# Substitutions at the interface of a minibinder with a head-closure protein

The target was the head-closure protein from unclassified Zobellviridae.

Target sequence: MLAFVSAYTEDNSFQTNNTLHNVLLGTMQTSLAHTSVEIGGVLGVYDGAIEASILVSSDEPKYYDDIKSRVLHAGIIYQQECVLFIDDDGKATLVFMDKDTPSVHGMADVKFNRPTCDHTDLGNGMFLVCDFS

Starting binder sequence: SLEKFLRRLRKKKREMEEALGKSEERRKKIMKVFLPLLVRLLVFYPQFGSYFRRVFEKFAEKGEVSEEAVEALEELIEEVEREAERERRR

Structure prediction before any mutation:
Amino acid sequence: MLAFVSAYTEDNSFQTNNTLHNVLLGTMQTSLAHTSVEIGGVLGVYDGAIEASILVSSDEPKYYDDIKSRVLHAGIIYQQECVLFIDDDGKATLVFMDKDTPSVHGMADVKFNRPTCDHTDLGNGMFLVCDFS
Amino acid sequence: SLEKFLRRLRKKKREMEEALGKSEERRKKIMKVFLPLLVRLLVFYPQFGSYFRRVFEKFAEKGEVSEEAVEALEELIEEVEREAERERRR
């Protein structure tokens, strides 16, 4: 499972956003330090703007519910519109913090040219995208 | 750990080998389940990035598992094995 959440908001300066990102990253790392869950920062482009996100990931199902809970909670605390999950079958789910907005489902894919749509930079000229159509 | 990633990569390689000669749907499904593992390794072990790129490129060429994708995955596994061996010697 892959889980993505940002601490960035458009209302903050870039410097404030990076401070919040580092706080979120440190909080997740400390909270899950007793586990094999992998936590790191990634860069992406969302709505045309560069955004840092936290990737919280595991392939051990015993951690999946805890990861989902922590990522959803962070999405609410950091006033995010939504958070992204990619399951072990490559199915993407966009979960909105607004309870009245239903989740959107799609498939994860990798591109070899920087796309014009929302994406995550994986390095080595590869980009993670999700097709929700 | 790299040893844990090696076990998962080897398991995925066996699954890909078993999928060769199966239906197009089965071969495409194997690609989808492999993608999250490759993303994790790229993010947390970027030193293997060129090997990952080759595996993804082979999947992208046909949209499904192929002998070329299995060969690319074996090369990735061999490189991860070399790195794991170096880590054991430190």

Nothing was tested in an assay; all structures and effects on binding were predicted by a model.

## Helix 2 and the acidic residues of the target

The first variant changed binder arginine 40 to tyrosine, leucine 42 to methionine, serine 50 to glutamine and phenylalanine 56 to leucine. It ranked far lower than the starting design, which remained the parent sequence. Arg40 had formed salt bridges with target Glu38 and Asp59, whereas the uncharged tyrosine hydrogen-bonded to Glu38 and lost Asp59, Ser58 and Leu2. Met42 and Gln50 preserved the earlier contacts, but Leu56 no longer reached target Met126. Lost charge pairing and lost packing may both have contributed.

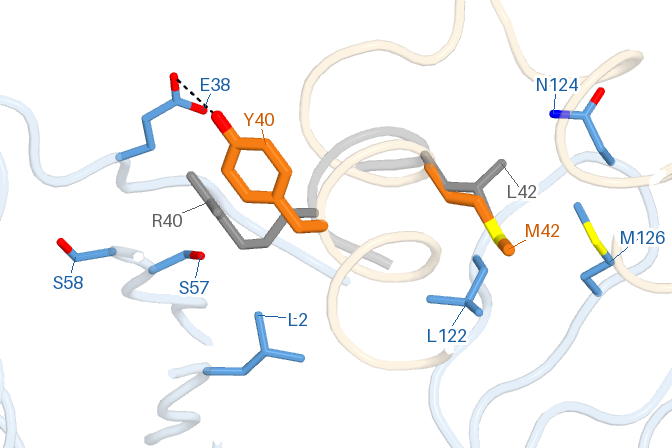
Binder arginine 40 to tyrosine and leucine 42 to methionine, with old side chains in gray, new ones in orange, and target residues, including Glu38, Ser57, Leu122 and Met126, in blue. Throughout, dashed lines are the polar contacts of just the one model drawn; the text goes by what most predictions agree on, which may be fewer bonds.

Changing binder arginine 40 to histidine and phenylalanine 56 to valine was predicted to be neutral. His40 replaced the salt bridges with hydrogen bonds to target Glu38 and Ser57, while Val56 kept target Phe112 and Met126 but lost Val110. The salt bridges therefore appeared replaceable, and their loss alone was unlikely to explain the first variant. Neither substitution was kept.

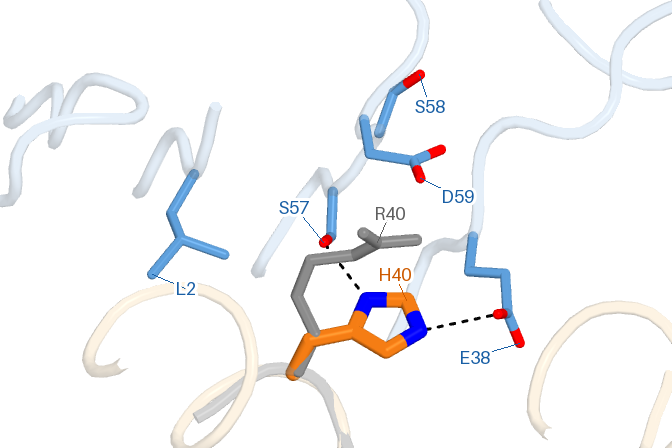
Binder arginine 40 to histidine, beside target Glu38, Ser57 and Asp59.

With binder valine 33 changed to arginine and glutamate 74 to glutamine, predicted affinity increased, and this variant became the parent sequence. Valine had simply rested against target Asp89; arginine kept that contact and added a salt bridge. Position 74, in helix 4, had no lasting contact with the target in either form, so the new charge pair was the likelier cause, although it was not tested alone.

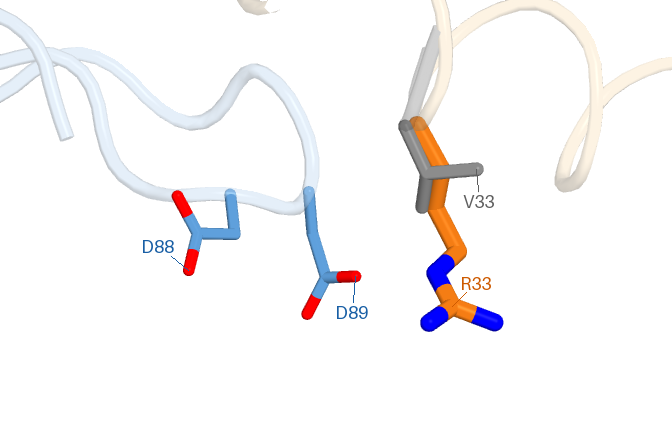
Binder valine 33 to arginine, with target Asp88 and Asp89.

The next variant combined binder phenylalanine 5 to aspartate, arginine 8 to glutamate, leucine 35 to arginine and phenylalanine 44 to valine. The predicted effect was negative, and it was discarded. Asp5 and Glu8 brought negative charge close to target Asp59, formerly the salt-bridge partner of Arg8. Val44 touched only target Glu38, where the phenyl ring had also covered Ile39, Gly40 and Leu55. Arg35 gained a salt bridge with target Asp109, but binder Pro36 lost target Leu2 and Gly90. Repulsion and poorer packing were both plausible causes.

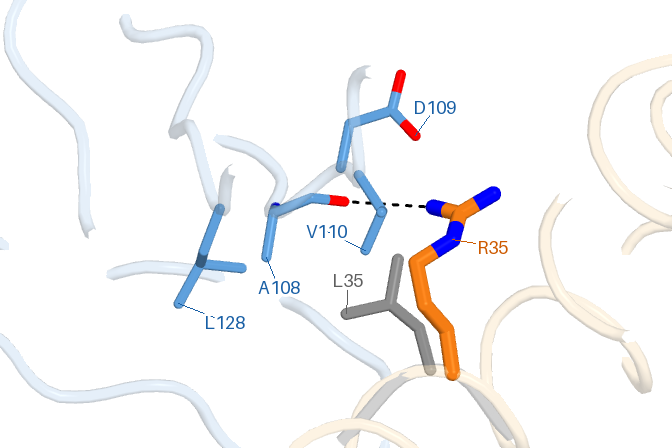
Binder leucine 35 to arginine, near target Ala108, Asp109 and Val110.

A large predicted loss followed the substitution of binder arginine 8 to leucine, arginine 33 to proline, arginine 40 to glutamate and alanine 60 to isoleucine. The arginines' salt bridges to target Glu38, Asp59 and Asp89 disappeared, Glu40 sat near the like charge of target Glu38, and Ile60 made no persistent contact. Stripping positive charge from this acidic surface was probably costly, and proline, which lacks a backbone amide hydrogen, may also have disturbed helix 2. The parent sequence was retained.

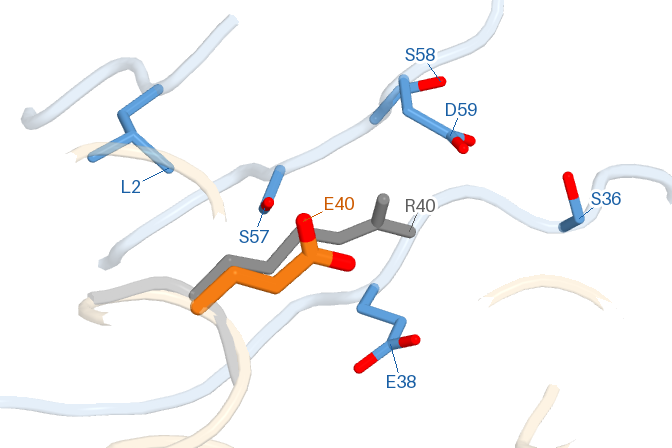
Binder arginine 40 to glutamate, with target Glu38, Ser57 and Asp59.

Binder lysine 32 to glutamate, arginine 33 to histidine, tyrosine 45 to leucine and phenylalanine 56 to leucine were together predicted to be strongly deleterious and were not kept. In the parent sequence, Lys32 lay against target Met107, Arg33 paired with target Asp89, and Phe56 covered target Val110, Phe112 and Met126. The variant could not be placed reliably on the target, so its contacts offered no explanation, although a more negative helix 2 would be expected to suit the target's aspartate-rich loop poorly.

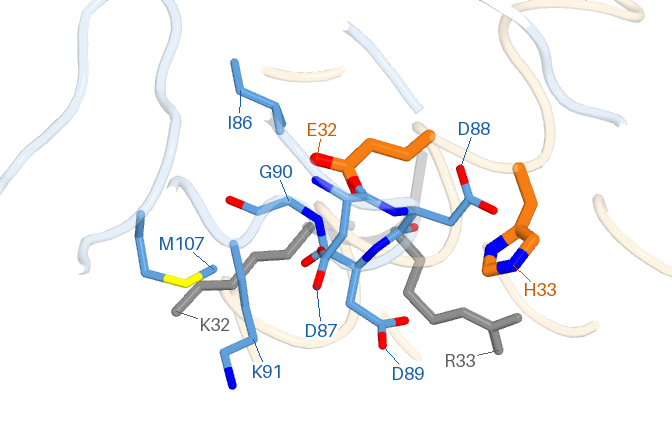
Binder arginine 33 to histidine and lysine 32 to glutamate, overlaid on the pose of the parent sequence near target Asp87, Asp88, Asp89 and Met107.

## Helix 3 and the adjoining end of helix 2

A variant carrying binder arginine 33 to alanine, phenylalanine 52 to isoleucine, arginine 53 to proline and glutamate 57 to leucine ranked about level with the parent sequence and did not replace it. Ala33 gave up the salt bridge to target Asp89, and Pro53 lost target Phe112 and the hydrogen bond to the Asn124 backbone. Ile52, however, gained contact with target Met126, and Leu57 stayed against target Phe112. Either gains offset losses, or these arginines mattered less than their contacts suggested.

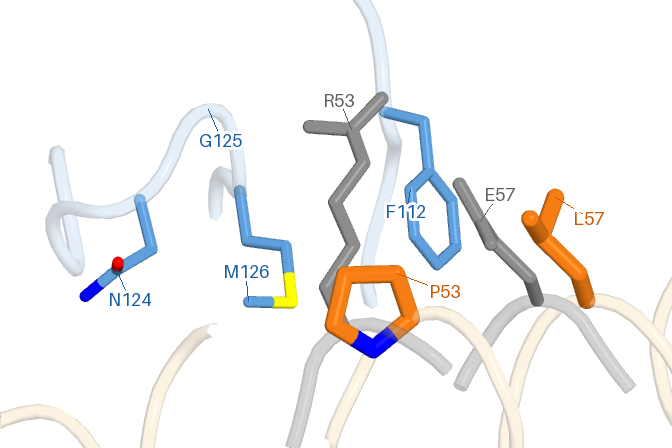
Binder arginine 53 to proline and glutamate 57 to leucine, with target Phe112, Asn124 and Met126.

Binder phenylalanine 44 to histidine, glycine 49 to serine, serine 50 to glutamate and phenylalanine 56 to glycine produced a predicted gain, and all four entered the parent sequence. Ser49, through its backbone, and Glu50 both hydrogen-bonded to target Asn124, which their predecessors had only grazed. Packing meanwhile diminished: His44 lost target Gly40 and Leu55, and Gly56 retained only a faint contact with target Phe112. The polar contacts with the Asn124 loop may have outweighed these losses, but no single substitution could be credited.

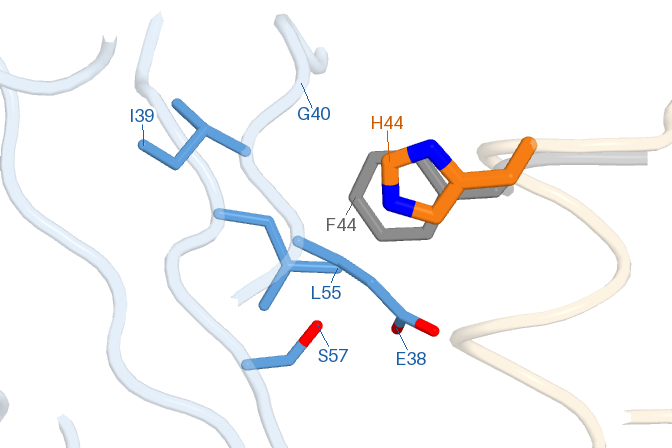
Binder phenylalanine 44 to histidine, beside target Glu38, Ile39, Gly40 and Leu55.

On its own, binder glycine 56 to valine left predicted affinity essentially unchanged. Valine restored packing against target Val110 and Phe112, so covering this hydrophobic patch from position 56 seemed to offer little net benefit. Glycine was retained.

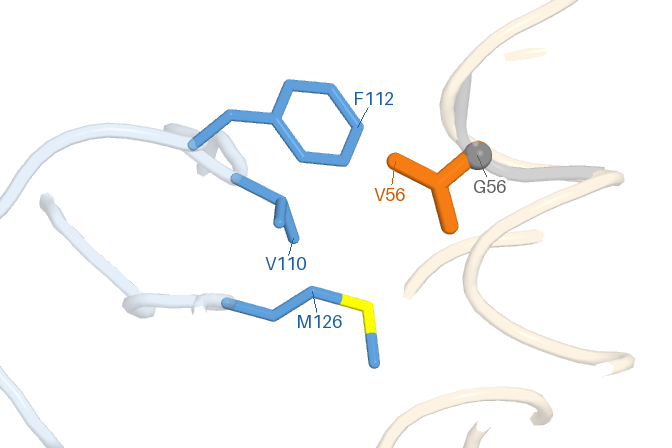
Binder glycine 56 to valine, with target Val110, Phe112 and Met126.

The following variant changed binder serine 1 to glycine, leucine 35 to isoleucine, leucine 38 to glycine and histidine 44 to phenylalanine. It ranked higher and became the parent sequence. Phe44 recovered target Gly40 and Leu55, a surface that probably suited its larger, nonpolar ring. Ile35 touched target Ala108, where leucine had also reached Asp109 and Val110, and neither new glycine engaged the target. Elsewhere, binder Tyr45 gained a hydrogen bond to target Glu38, and binder Pro36 and Phe52 met target Gly90 and Met126, respectively. The restored ring was thus one of several possible contributors.

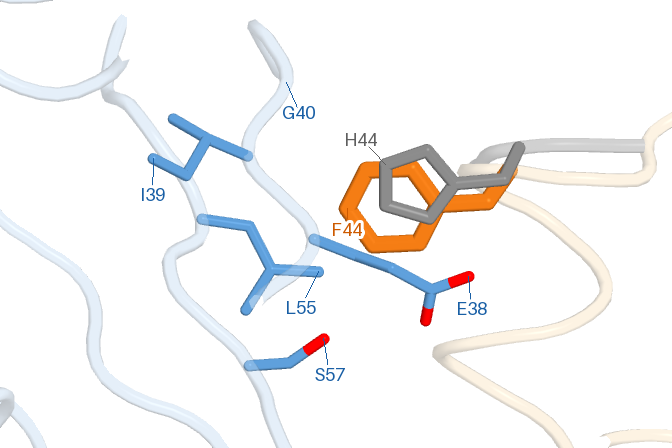
Binder histidine 44 to phenylalanine, beside target Glu38, Ile39, Gly40 and Leu55.

## The target strand from Met107 to Val110

Binder lysine 11 to glutamate and lysine 32 to arginine had no appreciable predicted effect and were not adopted. Position 11 made no stable contact before or after. Lys32 had by now acquired a salt bridge with target Asp109, which arginine lost while remaining against target Met107. In addition, binder Tyr45 lost its hydrogen bond to target Glu38, and binder Arg40 gained packing with target Asp59.

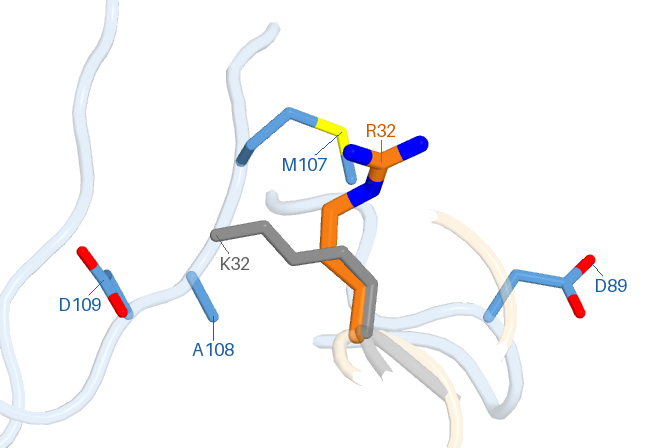
Binder lysine 32 to arginine, near target Met107, Ala108 and Asp109.

When binder lysine 32 to arginine was made alone, it was again predicted to be neutral, and lysine stayed. The same contacts shifted, suggesting that Glu11 had concealed no effect and that the salt bridge to target Asp109 was dispensable.

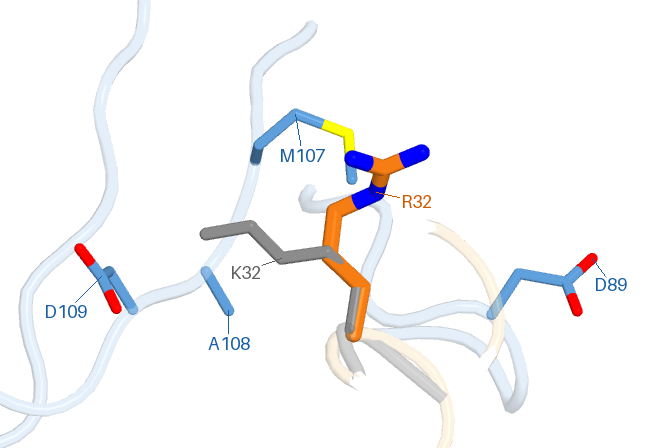
Binder lysine 32 to arginine, with target Asp89, Met107, Ala108 and Asp109.

Predicted affinity decreased sharply with the single substitution of binder isoleucine 35 to arginine, which was rejected. In place of isoleucine's packing against target Ala108, arginine hydrogen-bonded to that residue's backbone and formed a salt bridge with Asp109. Along helix 2, however, binder Pro36, Val39 and Phe44 lost target Leu2, Leu128 and Gly40, respectively. Accommodating the long, charged side chain may have shifted the helix, gaining polar contacts at the expense of more valuable nonpolar ones. Consistent with this, the earlier variant containing Arg35 had also separated binder Pro36 from target Leu2.

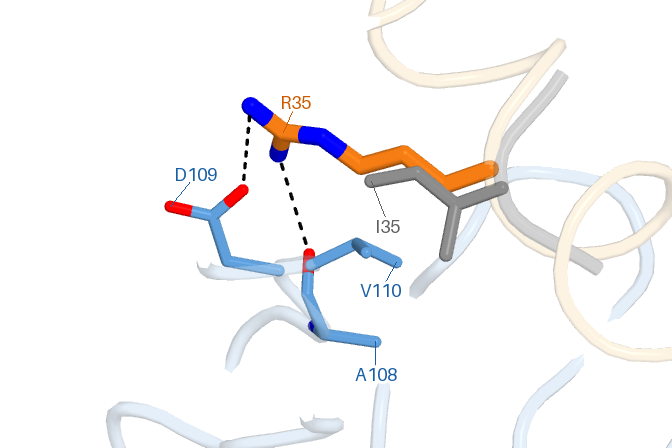
Binder isoleucine 35 to arginine, beside target Ala108, Asp109 and Val110.

## The hydrophobic centre and its margins

Binder phenylalanine 52 to valine was predicted to be beneficial and was carried into the parent sequence. The ring had lain against target Met126, whereas valine made no sustained contact. Elsewhere, binder Lys32 gained a hydrogen bond to the backbone of target Ala108, and binder Phe5 and Arg40 gained packing with target Glu38 and Asp59, although binder Pro36 lost target Gly90 and binder Tyr45 lost its hydrogen bond. The local contacts did not explain the gain; the smaller residue may have let the helices settle differently.

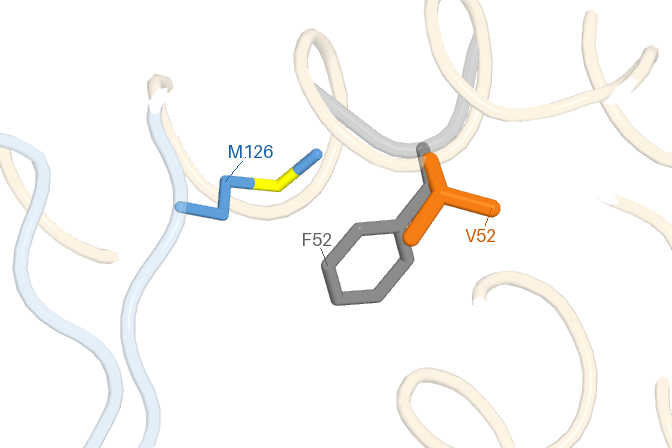
Binder phenylalanine 52 to valine, with target Met126.

In helix 1, binder lysine 4 to arginine and phenylalanine 5 to leucine gave neither a predicted gain nor a loss, and the parent sequence stood. Arg4 preserved the salt bridge with target Glu60, while Leu5 no longer reached target Glu38. Binder Arg40 lost some packing, and binder Pro36 and Tyr45 recovered their contacts. Either basic residue seemed adequate at position 4.

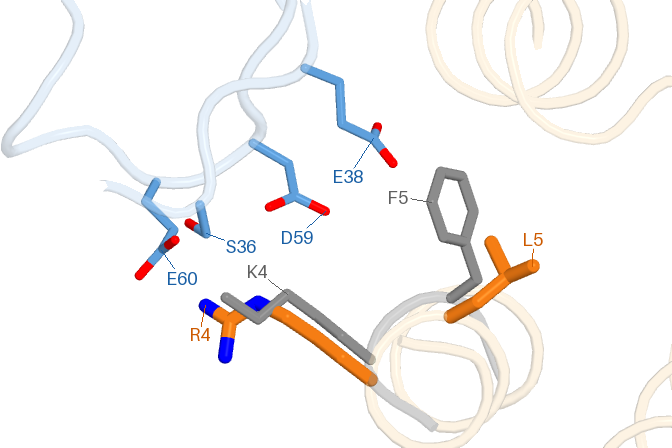
Binder lysine 4 to arginine and phenylalanine 5 to leucine, near target Glu38, Asp59 and Glu60.

The variant with binder lysine 32 to arginine and proline 36 to histidine ranked lower and was set aside. Proline had fitted against target Leu2 and Asp88; histidine kept both and added hydrogen bonds to Asp88 and the backbones of target Met1 and Ser58. Arg32 lost lysine's hydrogen bond to target Ala108 and its salt bridge with Asp109. Because Arg32 had been neutral earlier, the bulkier, polar histidine was the likelier cause, although the parent sequence had since changed.

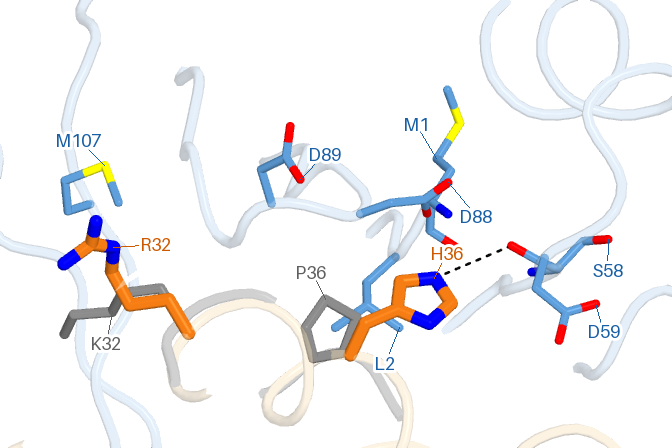
Binder proline 36 to histidine and lysine 32 to arginine, with target Met1, Leu2, Ser58, Asp88 and Met107.

For binder valine 39 to methionine with arginine 53 to asparagine, the predicted effect was strongly negative, and neither was kept. Val39 had nestled among target Leu2, Leu122 and Leu128, while Arg53 had contacted target Phe112, Met126 and the Asn124 backbone. No dependable bound arrangement emerged, so the new contacts were unknown. Since an earlier variant had tolerated proline at position 53, crowding of the leucine cluster by methionine was a reasonable but unproven explanation.

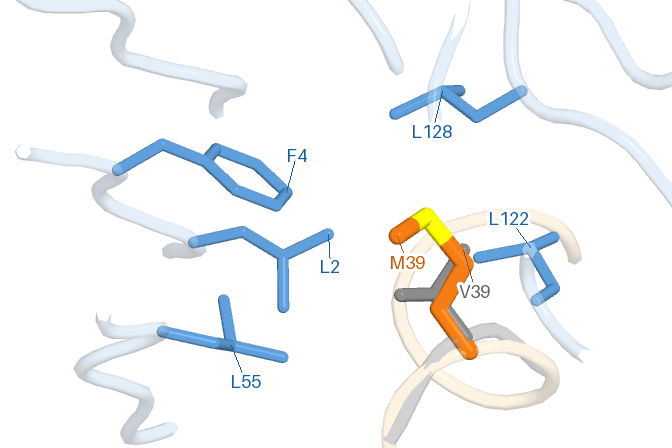
Binder valine 39 to methionine, among target Leu2, Leu55, Leu122 and Leu128.

## The interface as a whole

The best design overall was the variant that introduced binder Val52. It ranked far higher than the starting design, and its interface was predicted with confidence. It also carried Gly1, Arg33, Ile35, Gly38, Ser49, Glu50, Gly56 and Gln74, with position 44 returned to phenylalanine.

Final binder sequence: GLEKFLRRLRKKKREMEEALGKSEERRKKIMKRFIPLGVRLLVFYPQFSEYVRRVGEKFAEKGEVSEEAVEALQELIEEVEREAERERRR

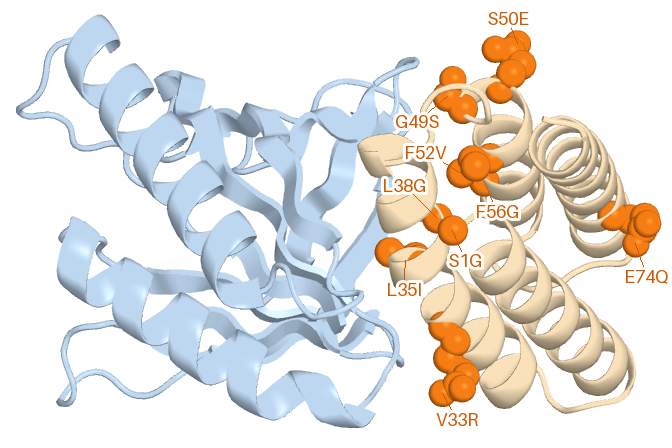
The whole final complex, with the target in pale blue, the binder in pale orange and side chains that differ from the start as orange spheres.

The predictions favored an interface carried by the nonpolar face of binder helix 2. Ile35 lay along target Ala108 to Val110, compact Pro36 and Val39 met target Leu2, Leu42 covered target Leu122 and Met126, and Val43 and the aromatic Phe44 reached target Leu55. Around this centre, they favored basic binder residues opposite target carboxylates: position 4 with Glu60, 8 with Asp59, 33 with Asp89, and 40 with Glu38 and Asp59, although variants with His40 or Ala33 were tolerated. On helix 3, the preferred combination was hydrogen-bonding residues at positions 49 and 50 for target Asn124, with valine rather than phenylalanine at 52; position 56 needed no large side chain.

The predictions most clearly disfavored arginine at binder position 35. On the weaker evidence of combined substitutions, they also argued against acidic residues facing target Glu38 and Asp59 and against bulkier residues at binder positions 36 and 39. Added hydrogen bonds and salt bridges did not reliably increase predicted affinity, and preserving the close fit of helix 2 appeared to matter more.